The starting design was a helical minibinder that lay across the β-strands of a PAS domain-containing protein from Ferrovibrio.

Target sequence: MILEGNPVLKAARDFWRSLPQPVNIPDIRLLDVATIPREILPHLIIAETTNANFDLSRFRLVGSEIGRWFREMPEGMDAKAYGQLTDPAYIRHMRDTLAELIQRRRPIYCRSLYTLPADGDTSATLVTAERLALPMADGGTAVGCVLIVETLHVTGGLEGPLRLLPPERHVVVRHDALEVVALL

Starting design: DPFKEVARILKDFLEKNLTDEMFKKLPEELRKFVPATFKAADDGDEDEKDKFLDLVMEQRPKLDAFIKRNR

Folding the sequences together gives this model.
């Protein structure tokens, strides 16, 4: 199982599966934020989405670990403003992820590999990101919201220099093939 | 060149953190990852870029775990 090595993402999938699915996906209007498992909340992004146009999405909630890693991603920021601060390849990958999510109406698993250049006393490092995108309706039948849960794996641990670097210092090398995670 | 940057970072990490004793103990699958990293850093073959990045995504977490257990 692709999520076996990532208990945070596995918990996120299990949580999503446990929600009522009135239109074959959960509805964000029925989501009680207080019920979100504590282990996924720091890694969670809730984004309003407009079709496959991630640039037009708006971040409704950004978990504390996400904000620490990508310091210029506060709640209320739209993806267009964020895209002006980050790598265009990352934005393209998020658009592709949203397109798959909207088409399949099922969880989409991604991996990203990027580099952070050396900065003063901090050595250059590699970051692997694992990401699970979970489709949500927003009062209708179409996907109108997405839960994104992301974990970062940095050489030498999670407390590495990544959280101290601005987003524009990230160089995205690769986004892995998308995979639909089974609902069962 | 992002491909060469990945290879260079891994090469520097391995040179700093992987001792000769640890190398002798490496599982077979990880033993091949080390020379592949050095070749990628030096050679820069664009045709093999995707194969190397697949190897990085697959093997680096295992290598990190191995080094942490054996340092």
């Amino acid at each position: 199982m692709i999520l076996e090595g990532n208990p945070v993402l596995k918990a996120a999938r299990d949580f999503w599966r446990s929600l009522p699915q009135p239109v074959n996906i959960p509805d964000i209007r029925l989501l009680d934020v207080a019920t979100i498992p504590r282990e996924i909340l720091p890694h969670l992004i809730i984004a309003e989405t407009t079709n496959a146009n991630f640039d037009l999405s708006r971040f409704r909630l950004v978990g504390s670990e996400i904000g620490r890693w990508f310091r210029e991603m506060p709640e209320g920021m739209d993806a267009k403003a964020y895209g002006q601060l980050t790598d265009p390849a990352y934005i393209r990958h998020m658009r592709d992820t949203l397109a798959e999510l909207i088409q399949r109406r099922r969880p989409i698993y991604c991996r990203s590999l990027y580099t952070l250049p050396a900065d003063g006393d901090t050595s250059a490092t590699l970051v692997t990101a694992e990401r699970l995108a979970l489709p949500m309706a927003d009062g209708g039948t179409a996907v109108g919201c997405v839960l994104i849960v992301e974990t970062l794996h940095v050489t030498g641990g999670l407390e590495g220099p990544l959280r101290l670097l601005p987003p524009e210092r990230h160089v995205v090398v690769r986004h892995d093939a998308l995979e639909v995670v089974a609902l069962l | 060149d992002p491909f060469k940057e990945v290879a260079r970072i891994l090469k520097d990490f391995l040179e700093k953190n992987l001792t000769d004793e640890m190398f002798k103990k490496l599982p077979e699958e990880l033993r091949k990852f080390v020379p592949a990293t050095f070749k990628a850093a030096d050679d820069g073959d664009e045709d093999e870029k995707d194969k190397f990045l697949d190897l990085v995504m697959e093997q680096r977490p295992k290598l990190d775990a191995f080094i942490k257990r054996n340092r």

From the binder's first helix, Val6, Ile9 and Leu10 gathered around the target's Leu113, Thr115, Leu126 and Val173. From its fourth helix, Leu53, Val56 and Met57 extended this largely nonpolar patch, Asp54 formed a salt bridge with the target's Arg174, and Arg60 hydrogen-bonded to target residues Thr128, His153 and Thr155. All structures and binding effects described here were computed, not measured. Each round modified the best design so far, called the reference, and was compared with it.

Round 1 replaced Ile9 with Ser and Met57 with Tyr, and came out behind in the prediction. Ile9 had rested on the target's Thr115, Ala124 and Thr125, and Met57 on its Arg111, Ser112 and Leu113. The variant could not be placed reliably, so lost nonpolar surface and an ill-fitting ring both remained possible causes.

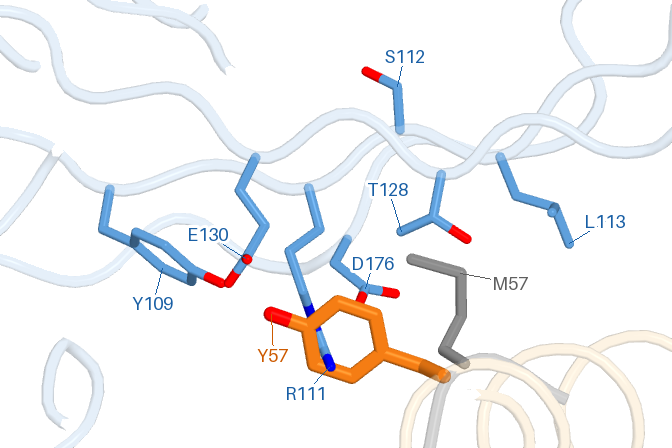
Met57 to Tyr, overlaid on the earlier pose near target Arg111 and Leu113, with the old side chain gray, the new one orange and target residues blue. Here and below, any dashes link polar atoms that lie close in one sampled model; the text follows the consensus of the predictions, so the two can differ.

In round 2, Ile9 to Met and Leu10 to Ile were predicted to weaken binding. Leu10 had touched the target's Leu126, beside the Ile9 site. Both replacements stayed hydrophobic, suggesting that shape mattered here, although the new pose was too uncertain to show how.

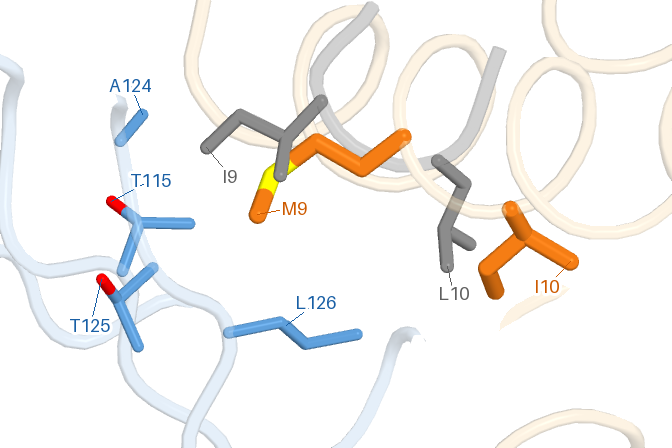
Ile9 to Met and Leu10 to Ile beside target Thr115, Ala124, Thr125 and Leu126.

Round 3 combined Val6 to Tyr, Leu53 to Phe and Val56 to Ala, and fell behind in the prediction. The original side chains had together covered the target's Leu113, Leu126 and Val173. Aromatic rings may have crowded this patch, but no dependable model of the complex emerged.

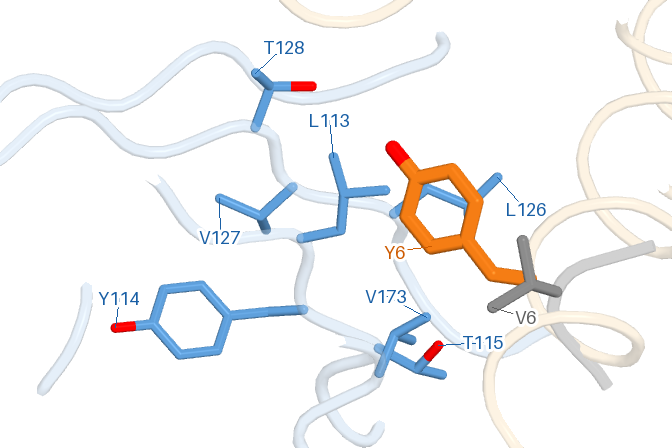
Val6 to Tyr among target Leu113, Leu126 and Val173.

Weaker binding was predicted for round 4, with Glu5 to Gln, Asp54 to Glu and Val56 to Trp. These binder positions had met the target's Thr115, Arg174 and Leu113, respectively. Tryptophan was the most drastic change in size, yet with the placement unresolved it could not be singled out.

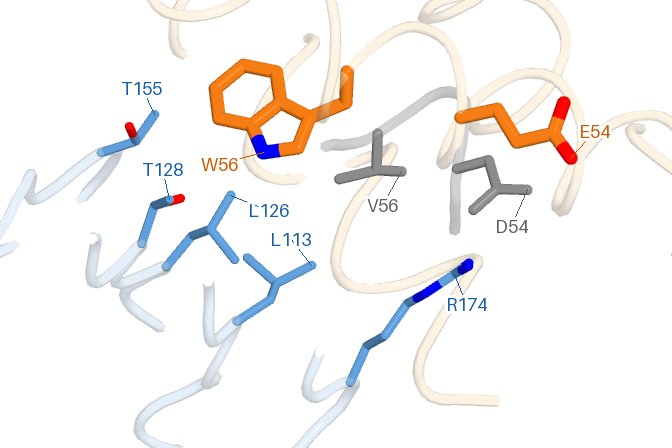
Asp54 to Glu and Val56 to Trp near target Arg174, Leu113 and Leu126.

Round 5 brought Val6 to Ala, Ile9 to Leu and Asp54 to Ser, and was predicted to weaken binding. It shrank the side chain facing the target's Leu113, Leu126 and Val173, reshaped the one facing Thr115 and removed the charge facing Arg174. The resulting pose was unreliable, and the starting design remained the reference.

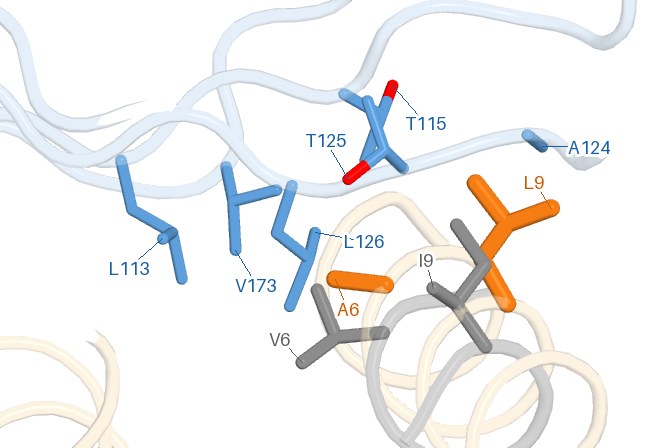
Ile9 to Leu and Val6 to Ala near target Thr115, Leu126 and Val173.

In round 6, Met57 to Glu and Ala65 to Asp came out ahead in the prediction and were carried forward. Glu57 kept contact with the target's Arg111 and hydrogen-bonded to Thr128, while both it and the binder's Val56 left Leu113. The binder's Leu53 gained a backbone hydrogen bond to target Arg174. Position 65 had no consistent contact before or after, but neither replacement was tested alone here.

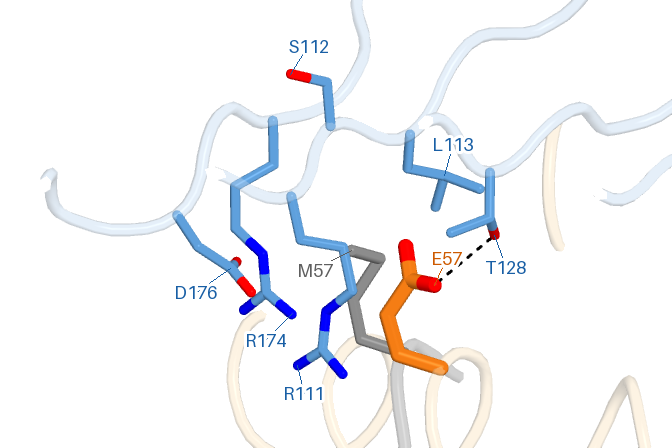
Met57 to Glu among target Arg111, Leu113 and Thr128.

Round 7 changed Glu5 and Asp50 to Tyr, and predicted binding weakened sharply. Glu5 had lain against the target's Thr115, while Asp50 had only grazed Arg174. Added bulk or lost negative charge could have been responsible, but the variant had no trustworthy pose to inspect.

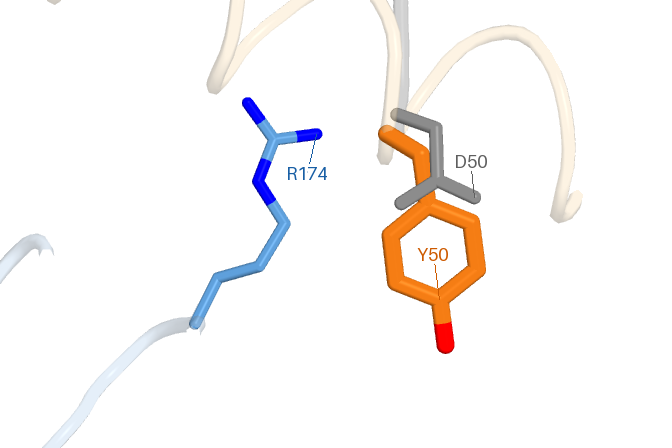
Asp50 to Tyr, overlaid on the earlier pose beside target Arg174.

Round 8, with Pro2 to Glu, Glu5 to Asn and Arg60 to Ala, was predicted to strengthen binding and became the reference. Glu2 kept the target's Val171 but left Val173, and Asn5 only brushed Thr115. Ala60 gave up the arginine's contact with Leu126 and its hydrogen bonds to Thr128 and Thr155. Elsewhere, the binder's Val56 returned to Leu113, its Pro61 met Thr128 and its Glu57 formed a salt bridge with Arg111. Removing the long arginine may have let the helix settle, though the gain belonged to the whole set.

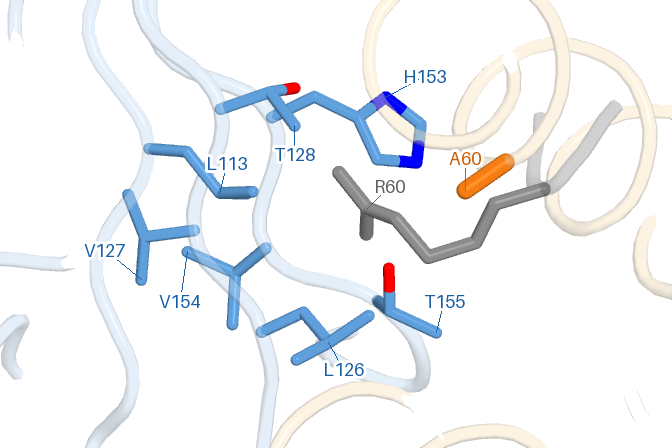
Arg60 to Ala facing target Leu126, Thr128, His153 and Thr155.

Round 9 paired Ala60 to Gly with Lys68 to Arg and came out behind in the prediction. Gly60 lost a faint contact with the target's Thr155. Arg68, where lysine had only skimmed the nearby loop, hydrogen-bonded to the backbone of target Gly156, touched Gly157 and formed a salt bridge with Glu159. These additions did not explain the setback; glycine's tendency to loosen helices might.

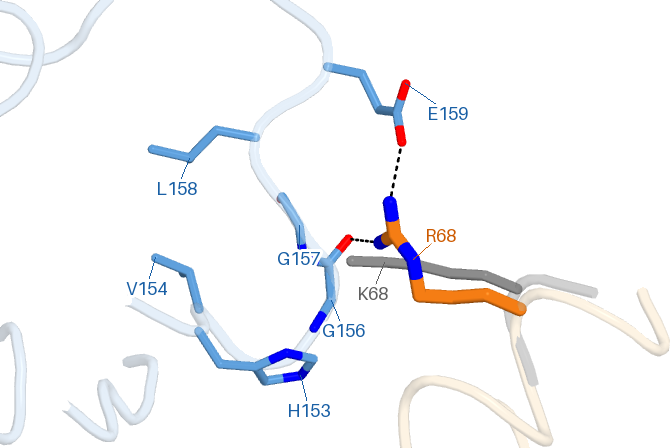
Lys68 to Arg beside target Gly156, Gly157 and Glu159.

In round 10, Val6 to Tyr and Glu57 to Ala were predicted to weaken binding greatly. Alanine could not supply Glu57's salt bridges with the target's Arg111 and Arg174, and tyrosine may have been too large for the valine's site by Leu113, Leu126 and Val173. As in round 3, a variant carrying Tyr6 could not be positioned with confidence.

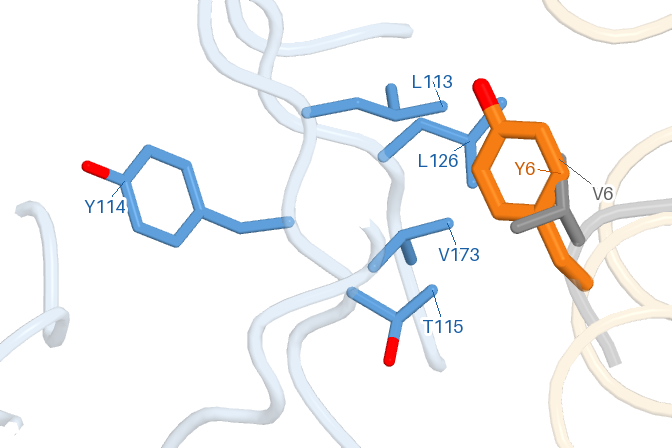
Val6 to Tyr, overlaid on the earlier pose near target Leu113, Leu126 and Val173.

Round 11 returned Glu57 to Met, which alone was predicted to strengthen binding and was kept. Glutamate had paired with the target's Arg111 and Arg174 but also sat near the negative Asp176. Methionine lay along Arg111, Ser112, Leu113 and Asp176, and new hydrogen bonds joined the binder's Asp50 to Arg174 and its Asp65 to His153. A flexible, neutral chain probably filled the site without the repulsion. Round 6's gain may therefore have come from Asp65, or glutamate may have been more useful while Arg60 was present.

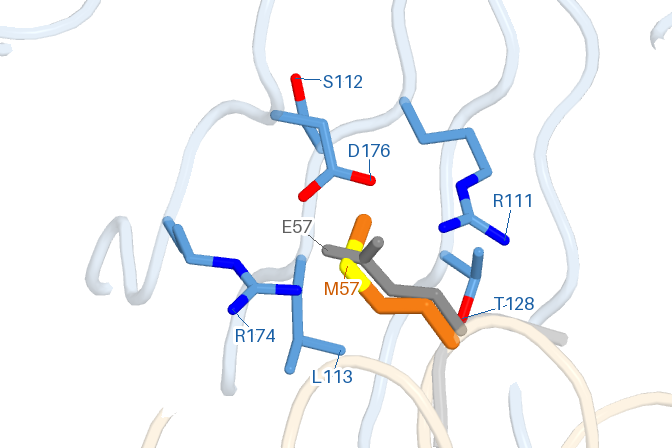
Glu57 to Met among target Arg111, Ser112, Leu113 and Asp176.

Round 12 introduced Pro35 to Lys and Leu53 to Ile, came out ahead in the prediction and became the reference. Ile53 retained the leucine's contacts with target Val173 and Arg174 and also reached Leu113. The binder's Met57 gained contact with Arg174, and its Lys16 hydrogen-bonded to Ser123. Isoleucine's branching plausibly fitted better, though position 35, in the third helix and without steady target contact, could have acted through the fold.

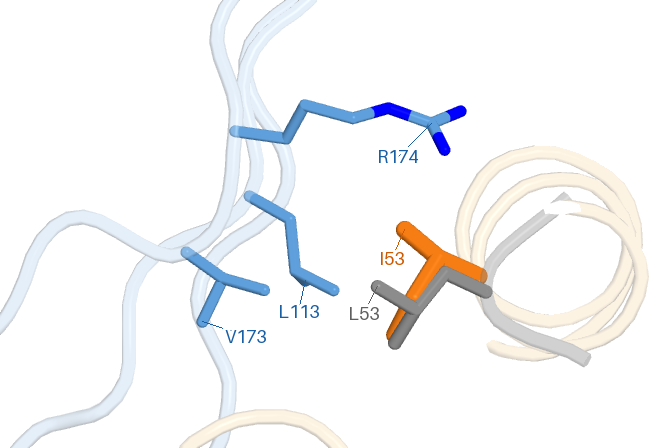
Leu53 to Ile beside target Leu113, Val173 and Arg174.

A large loss of binding was predicted in round 13, for Asp64 to Tyr. Aspartate had hydrogen-bonded to the target's His153 and the backbone of Gly156. Tyrosine left His153, lay along Val154 to Gly156 and bonded to the Gly157 backbone instead. The binder's first helix also shifted, with Ile9 losing Leu126, Phe13 trading Thr155 for Gly157, and Lys16 losing Ser123. The ring apparently displaced a polar anchor and disturbed the wider fit.

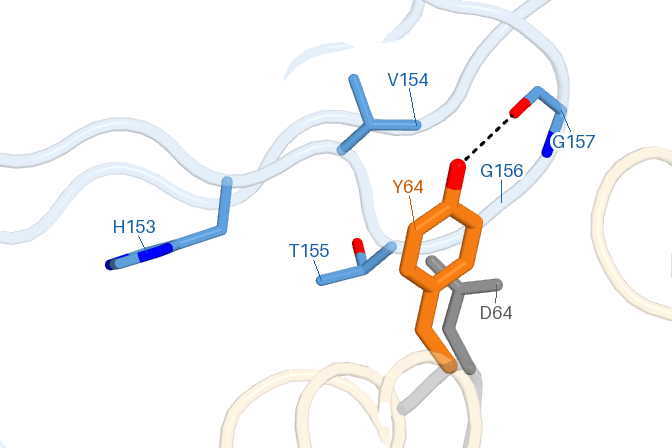
Asp64 to Tyr beside target His153, Val154, Thr155, Gly156 and Gly157.

Round 14's Asp54 to Lys left predicted binding about the same and was not kept. Salt bridges with the target's Arg111 and Arg174 dwindled to glancing contacts, and the binder's Lys16 and Asp50 lost hydrogen bonds. Aspartate had also been close to the target's Asp176, so relief of that repulsion may have offset the losses.

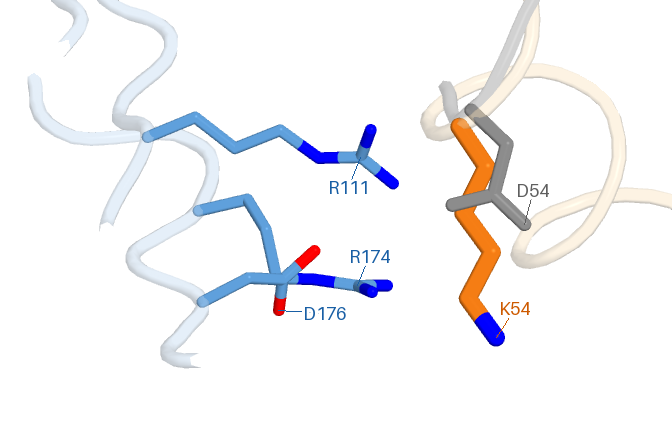
Asp54 to Lys near target Arg111, Arg174 and Asp176.

In round 15, Asp50 to Gly and Asp64 to Asn came out far behind in the prediction. Gly50 kept the backbone hydrogen bond to the target's Arg174 but lost the salt bridge. Asn64 bonded to the Val154 backbone in place of His153 and Gly156. As in round 13, the binder's Phe13 left Thr155 and its Lys16 left Ser123, which pointed toward position 64 without clearing Gly50.

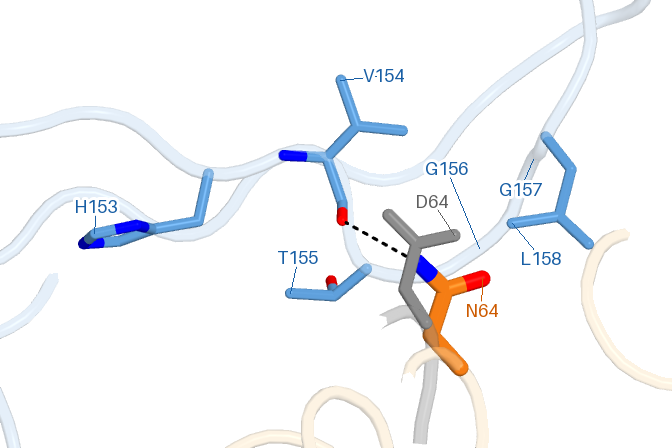
Asp64 to Asn beside target His153, Val154 and Gly156.

Round 16 changed Val56 to Ser, with essentially no predicted effect, and the reference stood. Valine had leaned on the target's Leu113, which serine scarcely reached. The binder's Val6, Ile53 and Met57 also covered that leucine, perhaps making this contact dispensable.

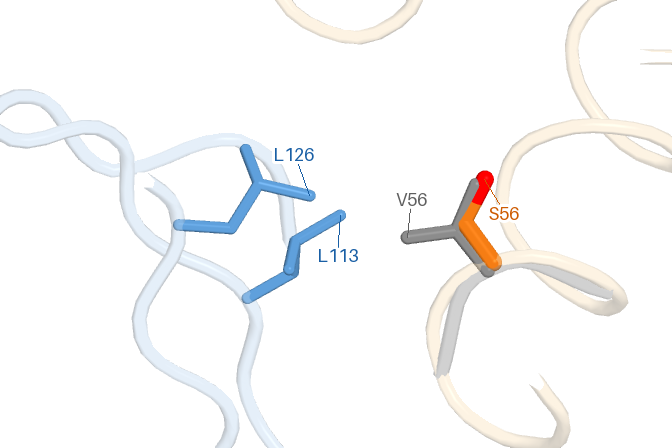
Val56 to Ser near target Leu113 and Leu126.

The best design was that of round 12, carrying Pro2 to Glu, Glu5 to Asn, Pro35 to Lys, Leu53 to Ile, Arg60 to Ala and Ala65 to Asp. It came out far ahead of the start in the prediction, with a confidently modelled interface.

Final design: DEFKNVARILKDFLEKNLTDEMFKKLPEELRKFVKATFKAADDGDEDEKDKFIDLVMEQAPKLDDFIKRNR

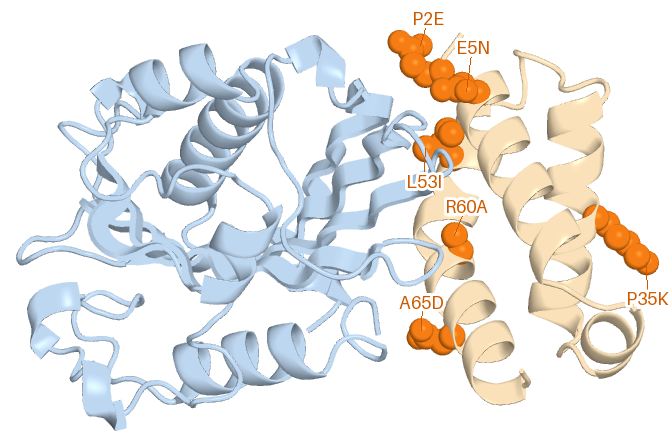
The final complex, with the target pale blue, the binder pale orange and side chains that differ from the start as orange spheres.

Overall, the predictions favored aliphatic side chains over the target's Leu113, Leu126 and Val173, supplied by the binder's Val6, Ile9, Leu10 and Ile53. They preferred neutral Met57 to glutamate between the target's Arg111 and Asp176. Around this core they favored Asp64 against the target's His153 and Gly156 and, less certainly, Asp50 against Arg174 and a small Ala60. Binder positions 54 and 56 tolerated lysine and serine, respectively. The clearest replacement to avoid was Asp64 to Tyr. Aromatic rings in the core, changes to Ile9 and glycine in the fourth helix also accompanied weaker predicted binding, though always alongside other replacements.